Student: The target is a helix-turn-helix domain protein from Bythopirellula.

Target sequence: MDIYSEDRITLNQLAKECSRNPSTIWRWHLNGVRGVKLETYVEGGCRFTSRQAHRRFQQRCTDAANGTSPQPKTSIQRERDIQRAEAELAEMGL

Starting minibinder: SDDSDLTMAEFFKNPKNLEKFMKRFAKELLADQLEKTGDRKAAIEHVKKLARKARKEIDALIAAS

Folding the sequences together gives this model.
């Protein structure tokens, strides 16, 4: 199915409809999740996605999650790693 | 809130919204990259690269509005 013919929305509008911060949707667009990026396109200097593309993204992320066995660090270790790295980013102006 | 009804350009033209977005974007991406790779220096470089790309796209969006 051609994304240009689907129900067009902007990334921030998708965030609003999903009750997520815009930063999360932009992360899906630029980085992806488990190797799956949100499909987007540019038209008239603006970046759009579609409701159908969002649904495909959700399905593909679900499929990727079912194909792996996560072994995360503990919540405490993860928070400490984040805090140290955030301090380094802040020193660089991020 | 009133910010939830703004266009993308109007949302990002507010410097408080843009600042919050960039910090949240970097924090979320950093957490993901650290969990995936466990390499702090590589995660920071990846976050810097994508944060610059995000800011460039947002600046272009504002300029086109």
């Amino acid at each position: 199915m051609d994304i240009y013919s689907e129900d067009r929305i902007t990334l921030n509008q998708l965030a609003k409809e999903c009750s997520r911060n815009p930063s999360t949707i932009w992360r899906w667009h630029l980085n992806g999740v488990r190797g799956v990026k949100l499909e987007t396109y540019v038209e008239g200097g603006c970046r759009f996605t579609s409701r159908q593309a969002h649904r495909r993204f959700q399905q593909r992320c679900t499929d990727a999650a079912n194909g792996t066995s996560p072994q995360p660090k503990t919540s405490i270790q993860r928070e400490r790693d984040i805090q140290r790295a955030e301090a380094e980013l802040a020193e660089m102006g991020l | 809130s009133d910010d939830s009804d703004l266009t993308m350009a109007e949302f990002f033209k507010n410097p408080k919204n843009l600042e919050k977005f960039m910090k949240r974007f970097a924090k979320e991406l950093l957490a993901d990259q650290l969990e995936k790779t466990g390499d702090r220096k590589a995660a920071i470089e990846h976050v810097k690269k994508l944060a610059r790309k995000a800011r460039k796209e947002i600046d272009a969006l504002i300029a086109a509005s």

Tutor: All structures and binding changes here are computed, and none is confirmed by measurement.

Student: What is your verdict on the binder mutation A54L: a help, a hindrance, or neither?

Tutor: Neither, by prediction, so the starting design remains the current lead. In the binder's third helix, A54 only grazes target W26 and L30. Leucine rests against both, but other contacts go, including binder F25 with target W26 and binder L50 with target L30. The gains and losses may cancel.

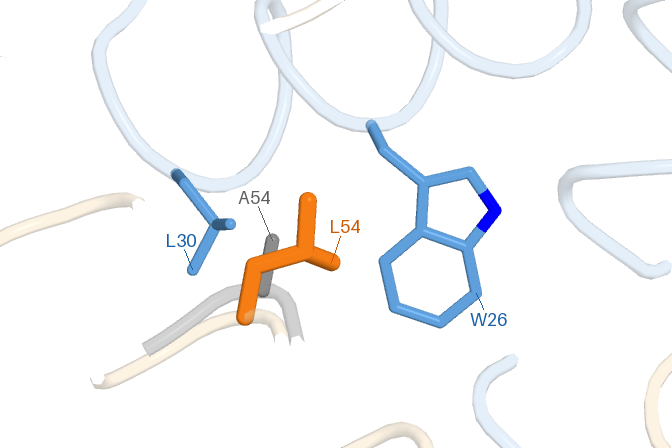
A54L beside target W26 and L30, with the old side chain gray, the new one orange and target residues blue. Each close-up shows one of several predicted models, with close polar atoms joined by dashes; some don't hold up in repeat predictions, and the text doesn't count them.

Student: Up, down, or flat: how does E35G with I58R affect binding?

Tutor: Predicted binding goes far down. In the current lead, E35 forms a salt bridge with target R78, and I58 lies against target W26. The variant cannot be placed reliably on the target. Glycine may weaken the second helix, and arginine may suit a nonpolar contact poorly, but their effects cannot be separated.

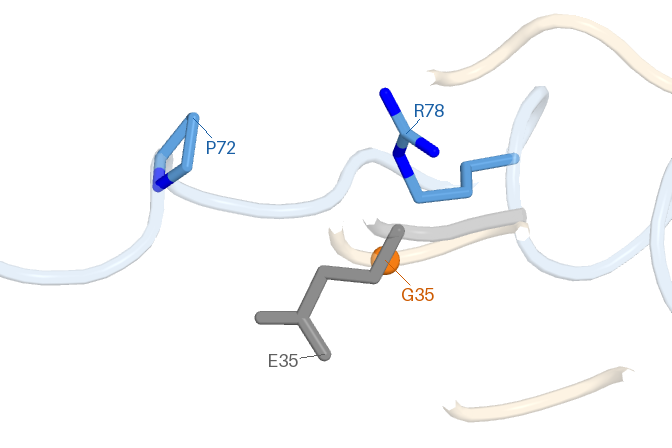
E35G with target P72 and R78.

Student: Describe the change in predicted affinity from R24Q with L30K.

Tutor: It falls. Binder position 24 keeps its contact with target S23 but loses N21. Binder L30 nestles against target A85, E86 and L89, whereas lysine finds no lasting partner, and binder R40 loses its salt bridge to target E88. A charge probably fits that largely nonpolar patch badly, though either mutation could contribute.

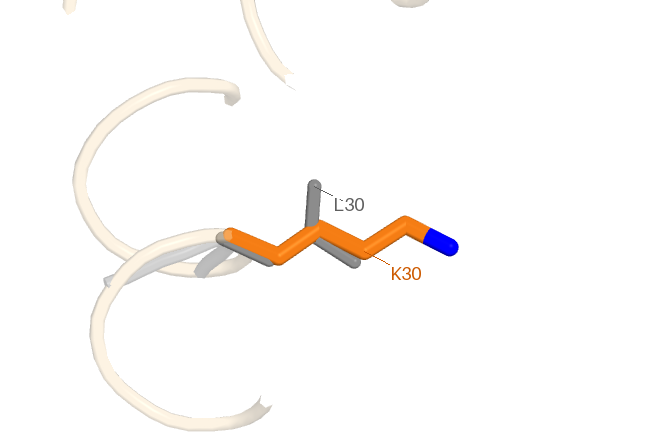
L30K, with the old binder laid onto the new pose and no target residue close enough to draw.

Student: Will L34V with E57L let the binder engage the target more strongly?

Tutor: No, far less strongly in the prediction. Binder L34 sits against target D81 and I82, while the shorter valine only brushes target K73 and D81. Leucine at binder position 57 still meets target W26 but gives up the hydrogen bond to H29 and the salt bridge to R47. Either site could account for the drop.

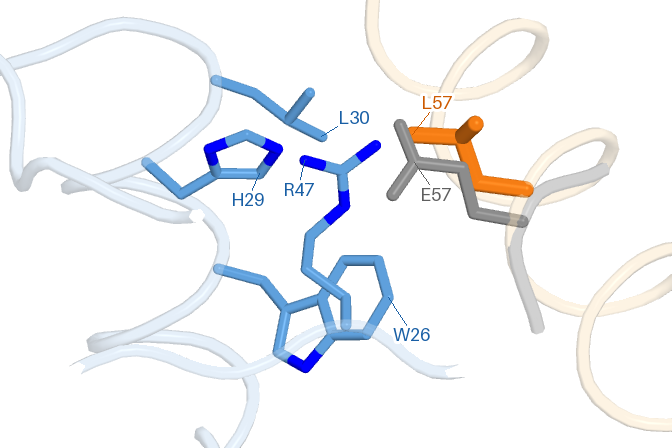
E57L among target W26, H29, L30 and R47.

Student: Would R24S be a step backward?

Tutor: No, the prediction is more like standing still. Binder R24 lies against target N21 and S23, which serine hardly reaches, and binder E28 adds packing against target T24. The long arginine appears dispensable, but the current lead stays.

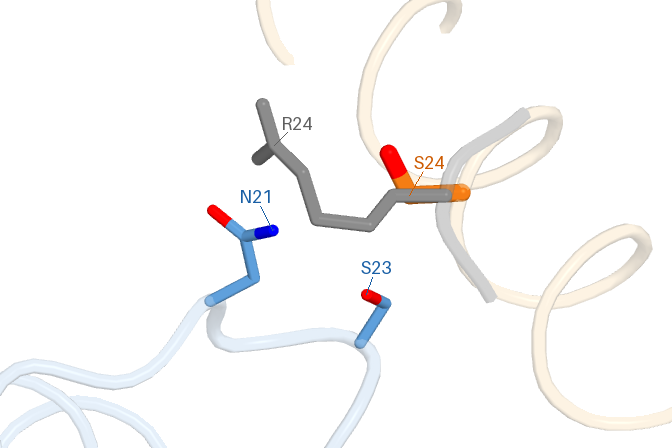
R24S near target N21 and S23.

Student: With M8D and L50E, would the binder lose grip?

Tutor: Yes, its modelled grip loosens. In the first helix, M8 contacts target T10, L11 and N12; aspartate drops L11 but adds a hydrogen bond to T10. In the third, L50 rests on target L30 and N31, which glutamate merely skims, and binder K53 also loses target L30. This round alone cannot assign the cost to either mutation.

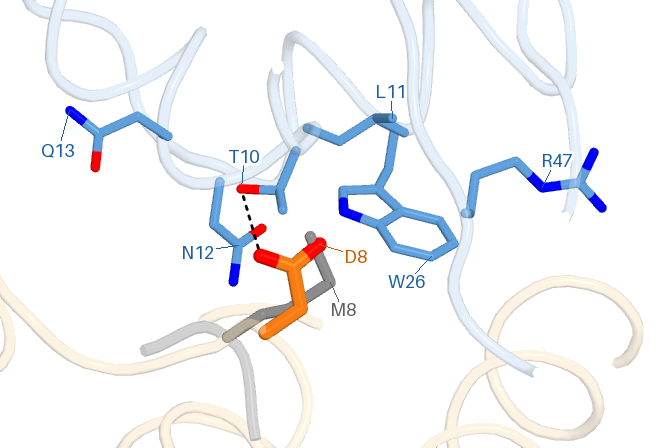
M8D with nearby target residues, including T10, L11 and N12.

Student: Is A26L with E57I a help, a hindrance, or neither?

Tutor: A large predicted hindrance, with no trustworthy bound arrangement. Binder A26 only grazes target L89, and leucine might crowd its surroundings. Isoleucine cannot make the polar bonds that binder E57 forms with target H29 and R47. Both pairs with a nonpolar residue at 57 fare badly, which suggests those bonds matter without isolating them.

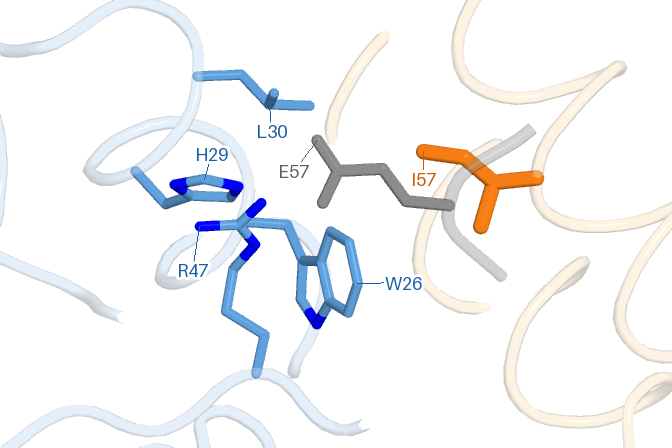
E57I, with the variant laid onto the earlier design's pose, beside target W26, H29, L30 and R47.

Student: Up, down, or flat for R40I?

Tutor: Flat, as computed. Binder R40 touches target A85 and pairs with E88, but also sits near the like charge of target R84. Isoleucine leans on target D81 instead, and binder D32 gains a salt bridge to target R27. Shedding both an attraction and a repulsion may be an even trade.

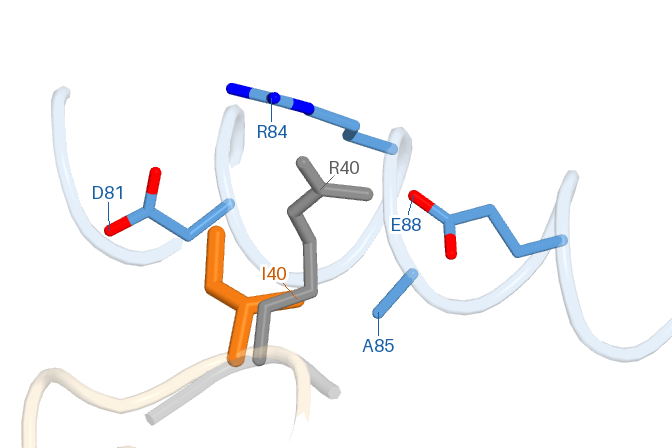
R40I among target D81, R84, A85 and E88.

Student: How does predicted affinity change with R24N and R40K?

Tutor: It holds steady. Asparagine scarcely reaches target N21 and S23, much like serine. Lysine lies along target R84 and A85 without the bridge to E88. Neither binder arginine seems essential.

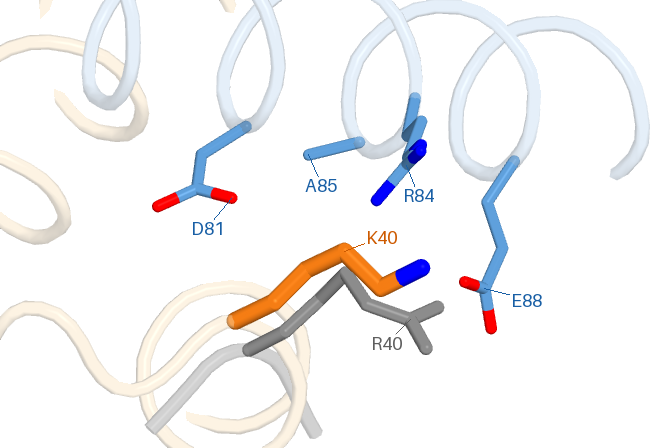
R40K among target D81, R84, A85 and E88.

Student: Will L34F make the binder engage more strongly?

Tutor: No, it is expected to bind about as strongly. The ring keeps leucine's contacts with target D81 and I82 and adds A85, while binder I44 loses target M92. There seems to be room for a larger nonpolar group, but no net reward.

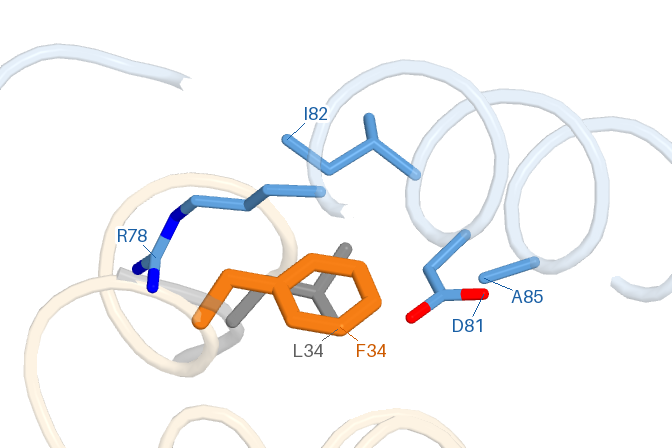
L34F beside target R78, D81, I82 and A85.

Student: Would L50I set the binder back?

Tutor: Yes, predicted binding worsens. Leucine reaches both target L30 and N31, while isoleucine keeps only L30. The two are equal in size and similarly greasy, so shape is the likely cause: isoleucine branches closer to the backbone.

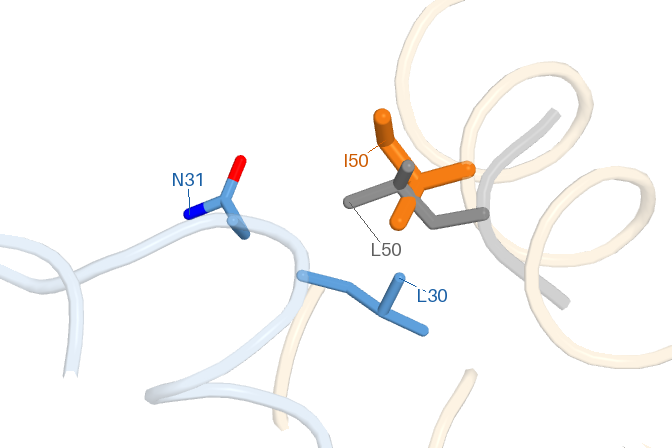
L50I beside target L30 and N31.

Student: Would the L29E variant lose grip on the target?

Tutor: Yes, its computed grip loosens. Glutamate retains leucine's packing against target R27 and N31, adding a salt bridge to the first and a hydrogen bond to the second. However, binder H46 loses its own hydrogen bond to target N31, and binder R24 leaves target S23. The new bonds may not repay those losses and the cost of stripping water from a charge.

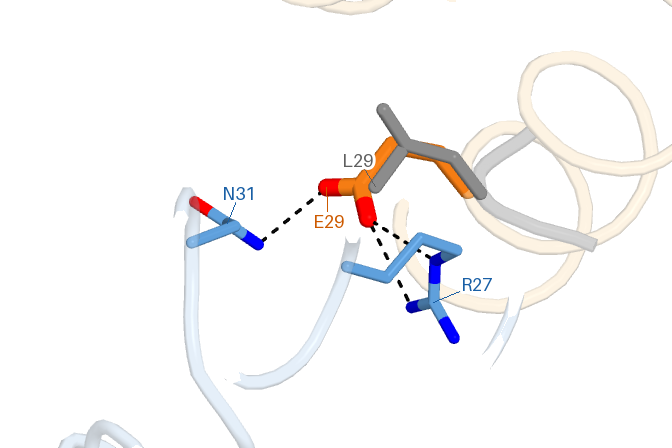
L29E beside target R27 and N31.

Student: Your verdict on L34Y with E57D: help, hindrance, or neither?

Tutor: A large hindrance in the prediction, which yields no dependable placement. Tyrosine brings a hydroxyl to where leucine meets target D81 and I82. Aspartate keeps the charge but may be too short for target H29 and R47. Since phenylalanine is tolerated at binder position 34, suspicion leans toward E57D, without proof.

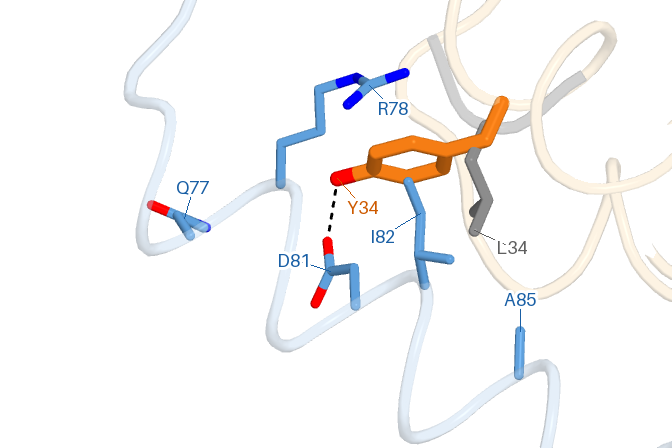
L34Y with target Q77, R78, D81, I82 and A85.

Student: Up, down, or flat for K23R with R24N?

Tutor: Up, by prediction, and this becomes the current lead. Binder position 23 has no stable target contact as either lysine or arginine. Asparagine at 24 loosens the contact with target N21 and S23, while binder S4 gains packing against target K16. These contacts do not readily explain the gain, and both mutations carry forward together.

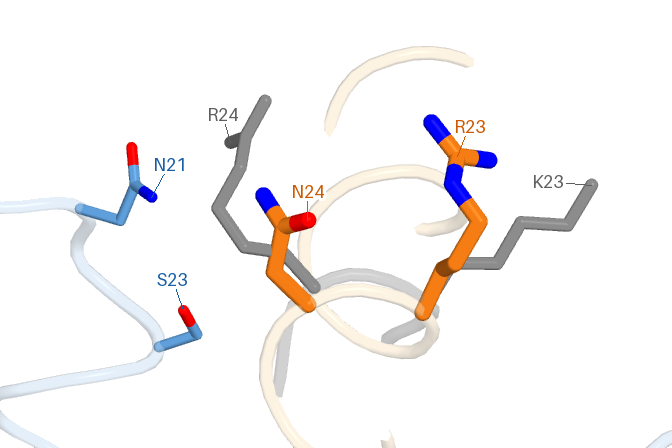
K23R and R24N with target N21 and S23.

Student: Describe what D3Y does to predicted affinity.

Tutor: It falls. Neither residue at this binder loop position holds on to the target. Binder F12 loses a contact with target N12, but the link to the mutation is unclear.

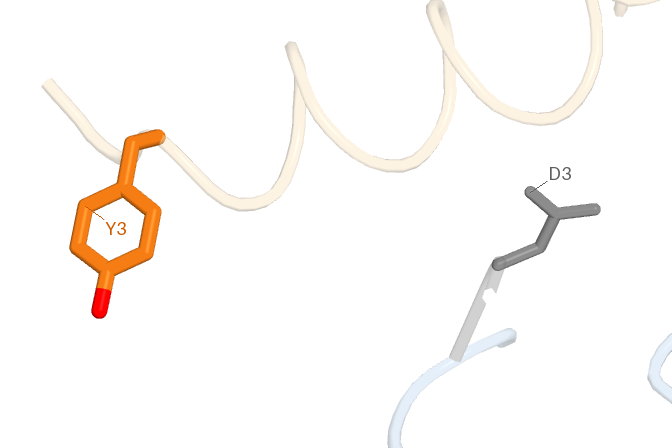
D3Y, with the old binder laid onto the new pose and no target residue near enough to show.

Student: Will A54S let the binder engage more strongly?

Tutor: No, far less strongly as modelled, and no reliable complex emerges. Alanine only brushes target L30 in the current lead, so lost contact explains little. Given that leucine is tolerated in the starting design, the site may need a nonpolar residue that favors a helix.

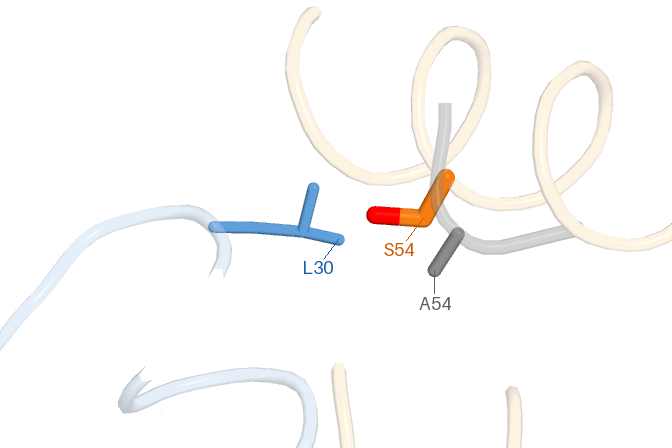
A54S beside target L30.

Student: Would E57Q be a step backward?

Tutor: No, predicted binding stands still, and the current lead keeps E57. Glutamine preserves the packing against target W26 and the hydrogen bond to H29, and replaces the salt bridge to target R47 with a hydrogen bond. Reach and hydrogen bonding therefore seem more important here than charge.

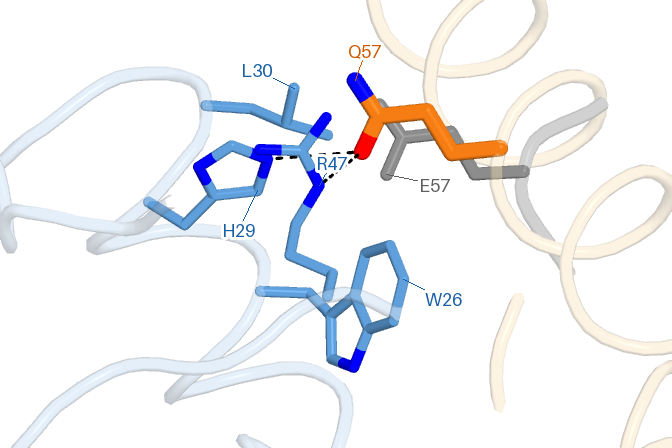
E57Q among target W26, H29, L30 and R47.

Student: With D32W and A64N, would the binder's grip slip?

Tutor: Yes, it is predicted to loosen. Binder D32 lightly touches target R27 and N31, whereas tryptophan settles on target V33 and R34. Binder position 64 just skims target G45 either way. Removing a negative charge near target R27 might hurt, but neither mutation is tested alone.

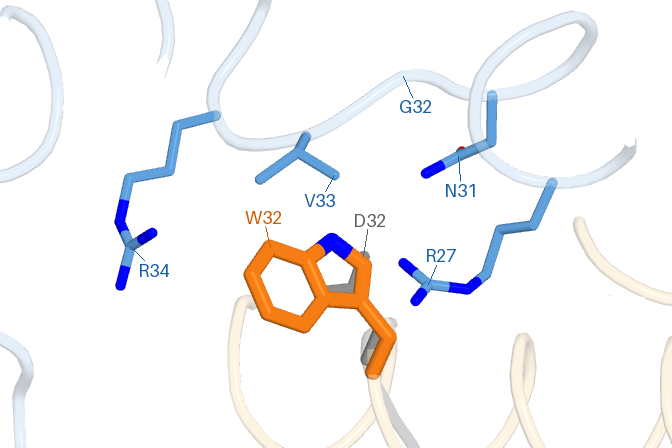
D32W with target R27, N31, G32, V33 and R34.

Student: And M8D alone: a help, a hindrance, or neither?

Tutor: A predicted help, making this the current lead. Methionine here contacts target T10, N12 and W26. Aspartate gives up W26, keeps the other two and hydrogen bonds to T10, plausibly a better match for these polar neighbors. Binder E28 also gains a hydrogen bond to the backbone of target T24, and binder A64 settles against target G45. This points to L50E as the trouble in the earlier pairing, although the background differs.

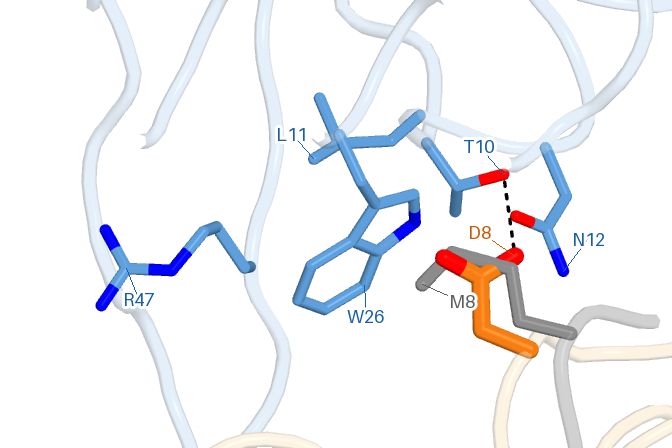
M8D with target T10, L11, N12, W26 and R47.

Student: Which design is best overall?

Tutor: The one carrying M8D, K23R and R24N. Its predicted binding is far better than the starting design's, and its interface is modelled with confidence.

Final sequence: SDDSDLTDAEFFKNPKNLEKFMRNFAKELLADQLEKTGDRKAAIEHVKKLARKARKEIDALIAAS

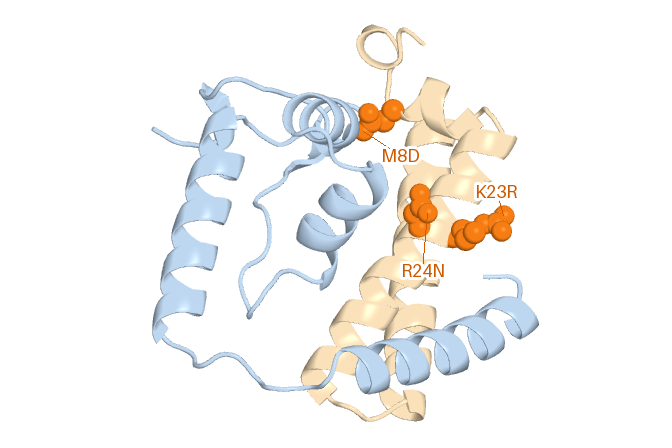
The final complex, with the target pale blue, the binder pale orange and side chains that differ from the start as orange spheres.

Student: What does this target want from a binder?

Tutor: The predictions favor nonpolar cover over two patches. Binder F11, F12, F21, F25, I58 and L61 cover the area around target P22 and W26. Binder L30, A31, L34, I44 and V47 meet the target helix running through I82, A85, L89 and M92. Many of these are never mutated, so their roles rest on modelled contacts alone.

Polar partners complete the interface. The favored design has aspartate at 8 for target T10, E28 for target N21, S23, T24 and R27, and E35 for target R78. Binder position 57 does best with glutamate or glutamine reaching target H29 and R47. Leucine is preferred at binder 29 and 50, alanine or leucine at 54, and leucine or phenylalanine at 34. Positions 24 and 40 are permissive, and R23 with N24 is favored as a pair.

The predictions argue against glutamate at binder 29, isoleucine at 50, serine at 54 and tyrosine at 3. Less certainly, since the evidence comes from paired mutations, they discourage charges at 30, 50 and 58, glycine at 35, tryptophan at 32, and a shorter or nonpolar side chain at 57.